User: What surface does the binder cover on this target, a DUF3846 domain-containing protein from Bacillota?

Target sequence: MREKEIRVLEVKPHEYPKEFMLENSLEAMQEAVGGLIDIIDLEEDTCILLNDEGKLMGLEGNRRFYDDIIVGNFYICGSDEEGNLTSLTDEQMEKYKQIFMK

Starting binder, an 85-residue minibinder: MKKFSREEEREILIRQLIDLIFKLIRFIIELIEFLEWFKEEMKRAEGESEEDRKEMRRLGRRRIFMMISKIDYTIKQIIQILSQL

Predicted starting complex, target first:
């Protein structure tokens, strides 16, 4: 069923990625990114939670993603078949920590 | 640091409010247009595999959630501006 809190990877500018407990609510997600949320699929069962207006707001550059740059705080989350955000597994957590270690 | 008169602060808030109202209207229109497109797209996909239709439903639910979240956040911003007038 839906978890009340999910275990995700928090990636802030100039900081090592770290484990973060995110309340599974619209308000908490808006607070975490500091505005309008956007969710981009990453792999079949993972996604990125970020600020939809980050560049317009002038948020600090964070990490490169394909041919673009993600600005502001962003969060790697799990995703189920219904599109709900879920906790990362321990394997996923470690994988994405390595990817965003820079 | 810049100081604004009360009248200047009120004018800034009113401009912000107007911008937010247009943004809210645009988000609502976008949601309605997406719902209509999604309904037709699911009809057209009746001949596709169950797995493909399931993925289309997942993506559609995700998009609807994000659009509702944009509307919710914009309304909260409008309420906050109104409390300062």
């Amino acid at each position: 069923m839906r978890e009340k809190e999910i275990r995700v990877l928090e990636v802030k500018p100039h900081e090592y990625p770290k484990e973060f407990m995110l309340e599974n609510s619209l308000e908490a997600m808006q607070e975490a990114v500091g505005g309008l949320i956007d969710i981009i699929d990453l792999e079949e069962d993972t996604c990125i939670l970020l600020n939809d207006e980050g560049k317009l707001m002038g948020l600090e550059g964070n990490r490169r993603f394909y041919d673009d740059i993600i600005v502001g705080n962003f969060y790697i989350c799990g995703s189920d078949e219904e599109g709900n955000l879920t906790s990362l597994t321990d394997e996923q957590m470690e994988k994405y920590k390595q990817i965003f270690m820079k | 640091m810049k100081k604004f008169s009360r009248e200047e602060e009120r004018e800034i808030l009113i401009r912000q409010l107007i911008d937010l109202i247009f943004k809210l209207i645009r988000f609502i229109i976008e949601l309605i247009e997406f719902l209509e497109w999604f309904k037709e797209e699911m009809k057209r996909a009746e001949g596709e595999s169950e797995e493909d239709r399931k993925e289309m439903r997942r993506l559609g639910r995700r998009r609807i959630f994000m659009m509702i979240s944009k509307i919710d956040y914009t309304i909260k911003q409008i309420i906050q501006i109104l409390s300062q007038l």

Model: It covers a hydrophobic patch formed by the target's Leu26 and Met29 in a helix, Leu36 in a loop, and Ile37 and Ile39 in a strand. Around it lie Gln30 and the acidic Asp41, Asp52, Glu53, Glu81 and Glu82. The binder's second helix makes most of the contacts. All structures and binding changes here are computed predictions, not measurements.

User: In the binder's second helix, Lys76 hydrogen-bonds to the target's Gln30. What does Lys76→Asn do?

Model: It is predicted to impair binding. Asn76 finds no steady partner, and the binder's Asp72 also loses its hydrogen bond to Gln30, while its Lys70 stops packing against the target's Asp52. Asparagine can form hydrogen bonds but is probably too short here.

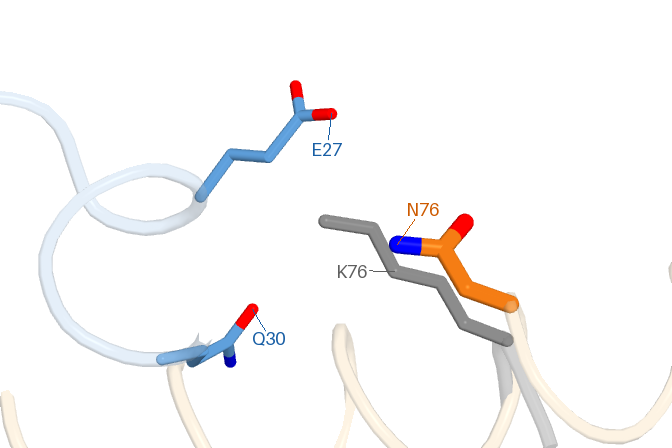
Binder Lys76→Asn near target Glu27 and Gln30, with the old side chain gray, the new one orange and target residues blue. Each close-up shows one of several predicted models, with close polar atoms joined by dashes; the text follows the consensus of the predictions, so the two can differ.

User: What about Met66→Ser? That second-helix methionine rests against the target's Asp38 and Ile39.

Model: This design comes out far behind in the prediction. The binder has no reliable placement, so its contacts cannot be described. A small polar serine presumably cannot supply the nonpolar surface that Ile39 calls for.

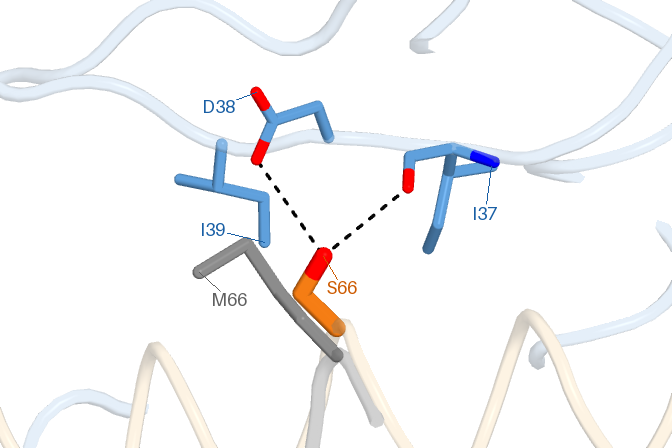
Binder Met66→Ser beside target Ile37, Asp38 and Ile39.

User: Phe38, in the binder's first helix, has no steady contact with the target. How does Phe38→Leu fare?

Model: The mutation is predicted to be neutral and is not kept. Leu38 also stays off the target, and the binder's Asp72 stops packing on the target's Leu26 at no evident cost.

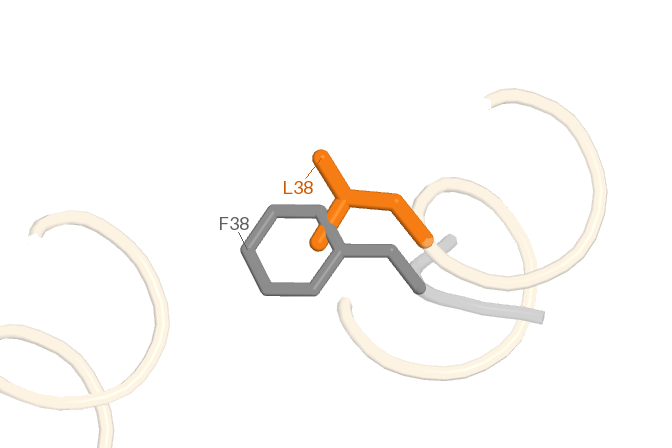
Binder Phe38→Leu, with no target residue close enough to draw.

User: Suppose Leu59→Phe and Arg61→Gln come together in the second helix. Leu59 grazes the target's Asp41, and Arg61 forms a salt bridge with its Glu82.

Model: The pair is predicted to destabilize the complex. Phe59 makes no lasting contact and Gln61 only brushes Glu82, although the binder's Arg58 gains hydrogen bonds to the target's Ser79 and Asp80 backbone. Losing a positive charge beside an acidic loop is a plausible cause, but the two mutations cannot be judged separately.

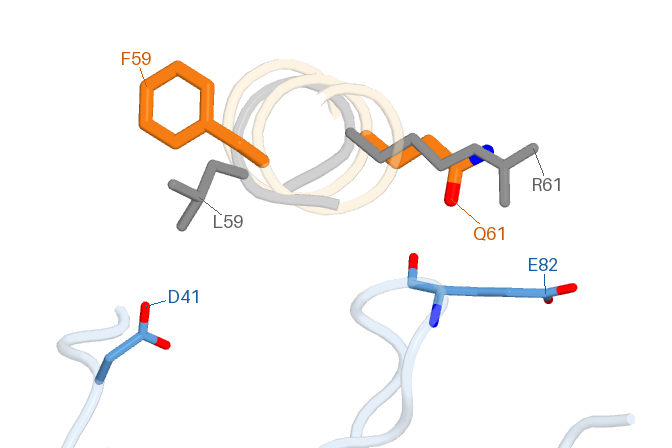
Binder Leu59→Phe and Arg61→Gln with target Asp41 and Glu82.

User: And Phe34→Ala, at a first-helix position with no steady target contact?

Model: It comes out ahead in the prediction and becomes the best design so far, so Ala34 carries forward. The alanine makes no contact either, but the binder's Arg61 gains a hydrogen bond to the backbone of the target's Glu82. Removing the ring may let the helices settle differently, though the contacts do little to explain the result.

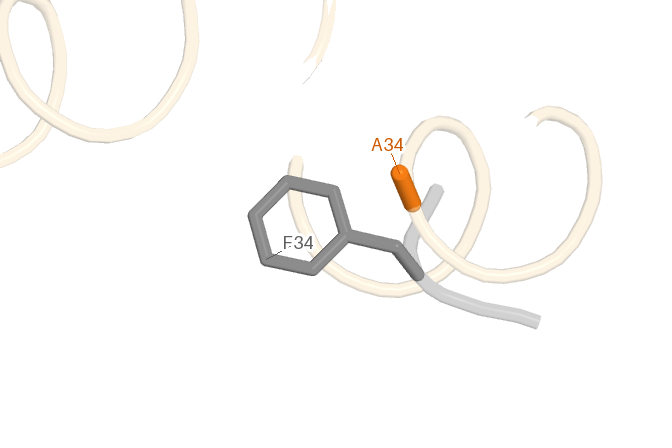
Binder Phe34→Ala, with no target residue near enough to appear.

User: The binder's Arg58, in the second helix, forms a salt bridge with the target's Asp41 and packs against Glu81, Glu82 and Gly83. Its Lys76 bonds to the target's Gln30. What happens with Arg58→Lys plus Lys76→Ala?

Model: Together they are predicted to be strongly deleterious. Lys58 keeps the loop packing but trades the salt bridge for a hydrogen bond to the backbone of the target's Glu44. Ala76 touches nothing steadily. Elsewhere, binder Arg61 loses its bond to the Glu82 backbone, binder Phe65 leaves target Leu26, and binder Asp72 lets go of Gln30. Weakening both ends of the interface at once may account for the large drop, with neither mutation's share known.

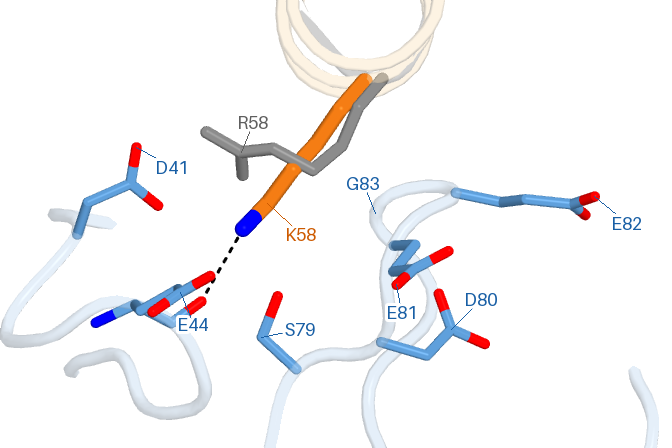
Binder Arg58→Lys among target Asp41, Glu44 and the stretch from Ser79 to Gly83.

User: What if Arg58→Ser alone replaces that arginine, with its Asp41 salt bridge and loop packing?

Model: Binding is predicted to suffer. Ser58 bonds to the backbone of the target's Asp80 and packs on Glu81, but the salt bridge is gone. The binder's Phe65 and Met66 also lose contact with the target's Ile37 and Ile39, respectively. Since lysine missed Asp41 too, arginine's reach and broad charged tip seem to matter, beyond charge alone.

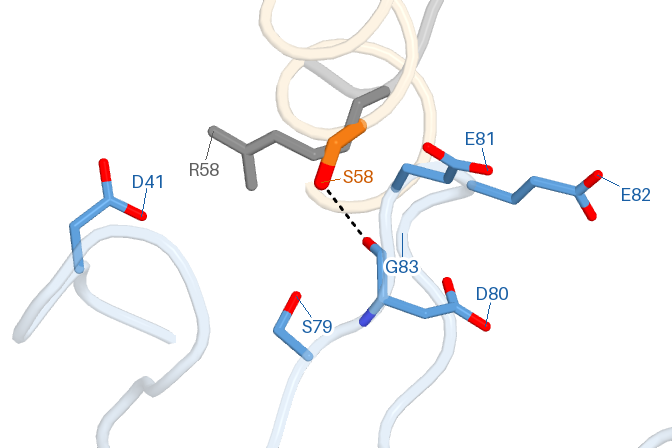
Binder Arg58→Ser with target Asp41 and the stretch from Ser79 to Gly83.

User: Phe65, midway along the binder's second helix, sits against the target's Leu26, Met29, Ile37 and Ile39. What does Phe65→Tyr give?

Model: It falls behind the best design so far in the prediction. Tyr65 retains only the Leu26 contact. The added hydroxyl needs room and a polar partner, and this hydrophobic patch probably offers neither.

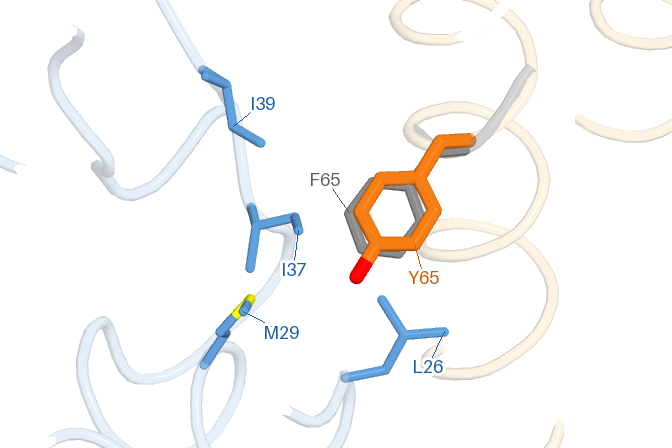
Binder Phe65→Tyr against target Leu26, Met29, Ile37 and Ile39.

User: Arg62, also in the second helix, packs on the target's Ile39, forms a salt bridge with Asp41, and hydrogen-bonds to Ser79 and the Gly83 backbone. How about Arg62→His?

Model: Predicted binding is about unchanged, so the arginine stays. His62 packs on the target's Ile39, Cys47 and Gly83 and hydrogen-bonds to Asp41. The binder's Arg58 shifts from the target's Glu81 loop toward Glu43 and Glu44, bonding to their backbones. These new contacts may make up for the lost ones.

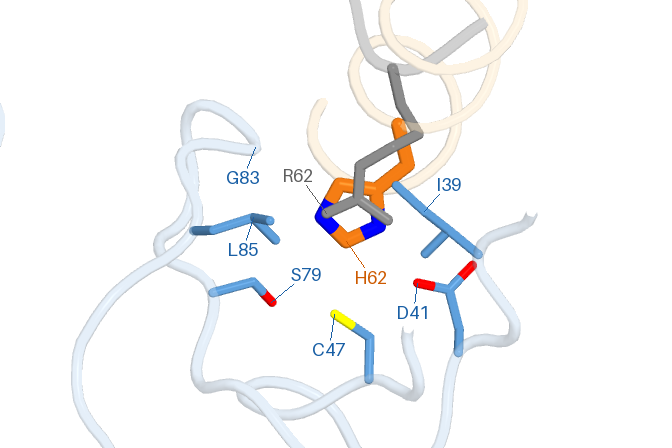
Binder Arg62→His among target Ile39, Asp41, Cys47, Ser79, Gly83 and Leu85.

User: And Arg62→Tyr, starting from the same arginine and its contacts with Ile39, Asp41, Ser79 and Gly83?

Model: This one is predicted to be deleterious. Tyr62 packs on the target's Ile39, Cys47, Ser79 and Gly83 and bonds to Ser79, but does not engage Asp41. The binder's Ser69 gains a bond to the target's Gln30, while its Arg58 loses packing on Glu81 and Glu82. The large, rigid ring may fit less comfortably than histidine, though the contacts leave the cause uncertain.

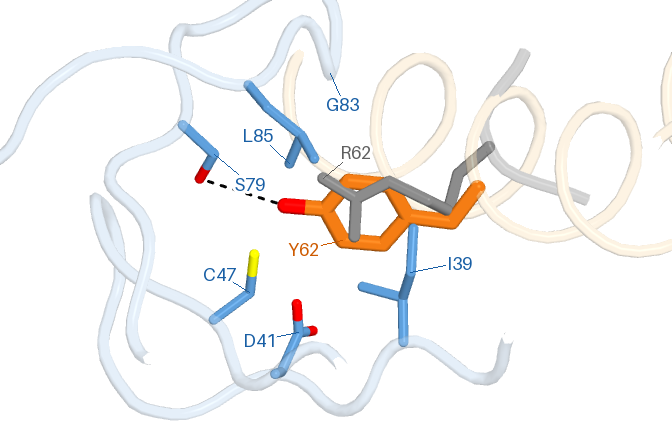
Binder Arg62→Tyr among target Ile39, Asp41, Cys47, Ser79, Gly83 and Leu85.

User: Leu20, in the binder's first helix, lacks any steady target contact. What comes of Leu20→Asn?

Model: It comes out level in the prediction and is not adopted. Asn20 is likewise off the interface, which probably explains the indifference.

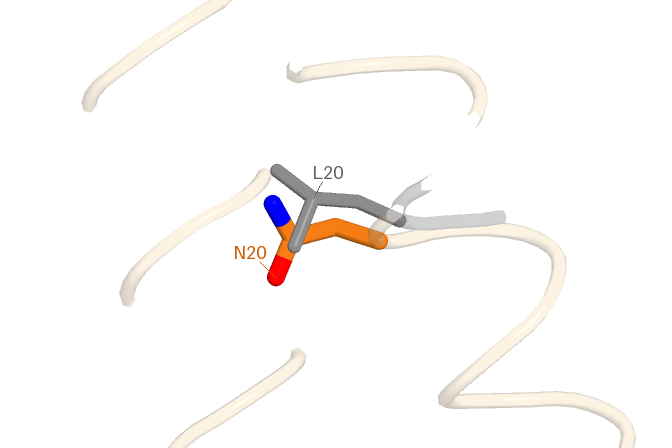
Binder Leu20→Asn, with no target residue within drawing range.

User: Phe27, in that same helix, leans on the target's Leu36. What does Phe27→Met do?

Model: The predicted effect is neutral, and Phe27 remains. Met27 has no steady contact. The binder's Lys23 and Lys70 lose their salt bridges to the target's Glu53 and Asp52, and its Ser69 loses a backbone bond to Gln30, while its Met66 gains packing on the target's Ile37. The contacts don't explain why those losses cost so little.

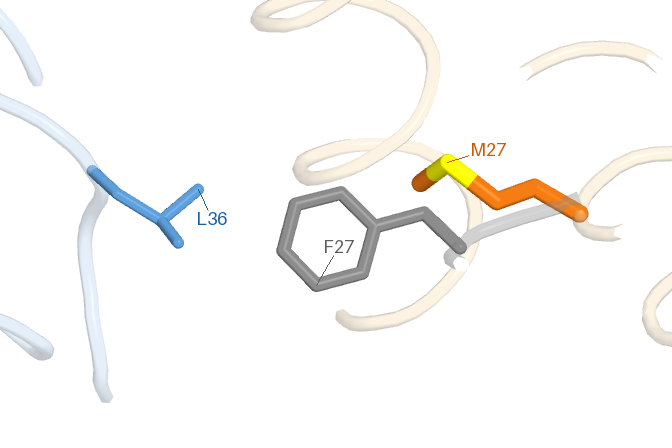
Binder Phe27→Met next to target Leu36.

User: What about Met66→Val, where the methionine lies against the target's Asp38 and Ile39?

Model: It is predicted to stabilize the complex, and Val66 joins Ala34 in the best design so far. Valine packs on Ile39, and the binder's Arg62 gains packing against the target's Gly83. Given the result with serine, this position seems to need a nonpolar side chain, and a compact one may let the helix seat more snugly.

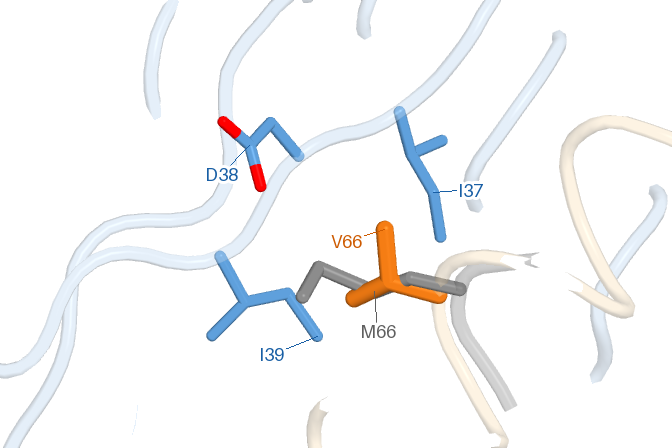
Binder Met66→Val beside target Ile37, Asp38 and Ile39.

User: How does Phe27→Val fare, replacing the ring that touches the target's Leu36?

Model: The mutation is predicted to impair binding. Val27 makes no steady contact, and the binder's Phe65 loses the target's Leu26. Methionine also gave up Leu36 with no predicted penalty, so that loss alone is an unlikely explanation. A longer side chain may be needed to support the binder's own packing.

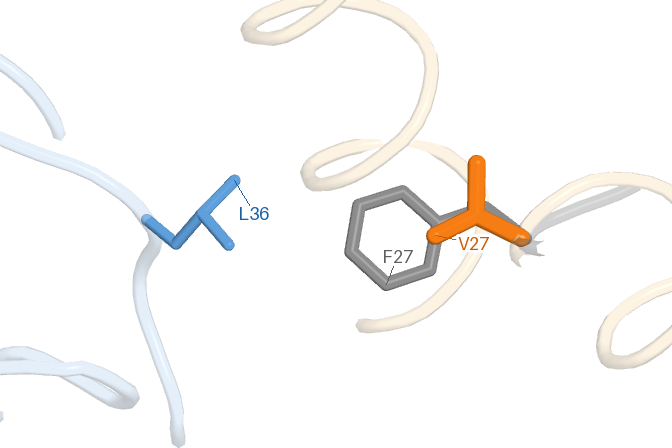
Binder Phe27→Val next to target Leu36.

User: The binder's Arg62 now packs on the target's Ile39 and Gly83 and has polar bonds to Asp41, Ser79 and the Gly83 backbone. What about Arg62→Met?

Model: It is predicted to be neutral, so it does not carry forward. Met62 packs on the target's Ile39, Cys47 and Gly83 without polar bonds. The binder's Arg58 gains bonds to the target's Ser79 and Glu44 backbone, and its Leu59 packs on Asp41. Meanwhile, Arg58 loses packing on Glu82, and the binder's Arg61 loses bonds to the target's Asn84 and Glu82 backbone. A charge at position 62 appears dispensable.

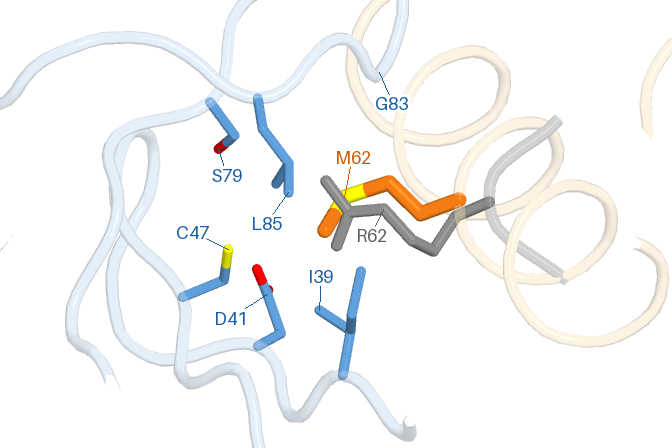
Binder Arg62→Met among target Ile39, Asp41, Cys47, Ser79, Gly83 and Leu85.

User: What if Arg62→Leu is paired with Ser69→Gly? The arginine has those same contacts. Ser69, further along the helix, packs on the target's Leu26 and Ile37 and makes a backbone hydrogen bond with Gln30.

Model: The combination is predicted to improve binding, and both mutations are kept. Leu62 packs on the target's Gly83, and Gly69 retains only the Gln30 bond. The binder's Arg58 leaves Glu82, packs on the target's Glu44 and bonds to the Glu43 and Glu44 backbones, while its Arg61 again loses the bonds to Asn84 and the Glu82 backbone. Smaller side chains may allow a closer approach, but neither mutation can be credited individually.

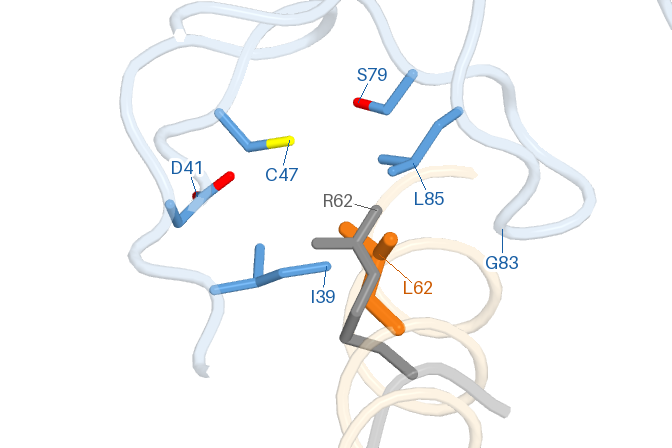
Binder Arg62→Leu among target Ile39, Asp41, Cys47, Ser79, Gly83 and Leu85.

User: Which design is best overall?

Model: The one combining Phe34→Ala, Arg62→Leu, Met66→Val and Ser69→Gly. It comes out far ahead of the start in the prediction, with a confidently modelled interface.

Its sequence: MKKFSREEEREILIRQLIDLIFKLIRFIIELIEALEWFKEEMKRAEGESEEDRKEMRRLGRLRIFVMIGKIDYTIKQIIQILSQL

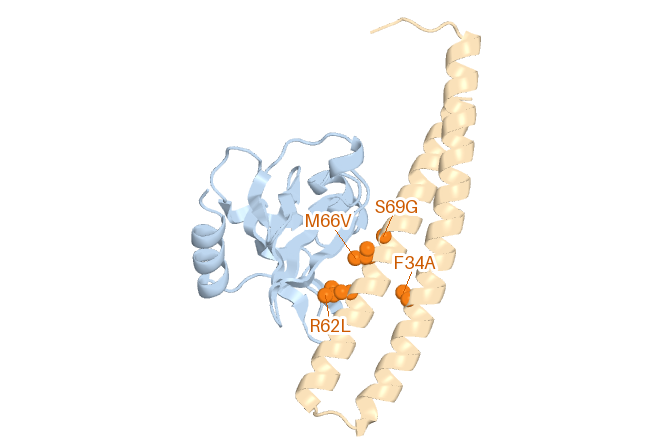
The final complex, with the target pale blue, the binder pale orange and side chains that differ from the start as orange spheres.

User: So what does this target want from a binder?

Model: The predictions favor a helix with a nonpolar center and long, positively charged side chains at either end. In the center, the binder's Phe65 covers the target's Leu26, Met29 and Ile39, and a compact Val66 meets Ile39. Leucine at binder position 62 and glycine at 69 are favored as a pair.

At one end, the binder's Arg58 pairs with the target's Asp41, and its Arg61 with Glu82. At the other, its Lys76 reaches the target's Gln30. Binder Lys54, Lys70, Asp72 and Tyr73 also make contacts but are untested. In the first helix, the predictions favor alanine at 34 and phenylalanine or methionine at 27.

They argue against serine at 66, tyrosine at 62 or 65, valine at 27, and shortening Arg58 or Lys76.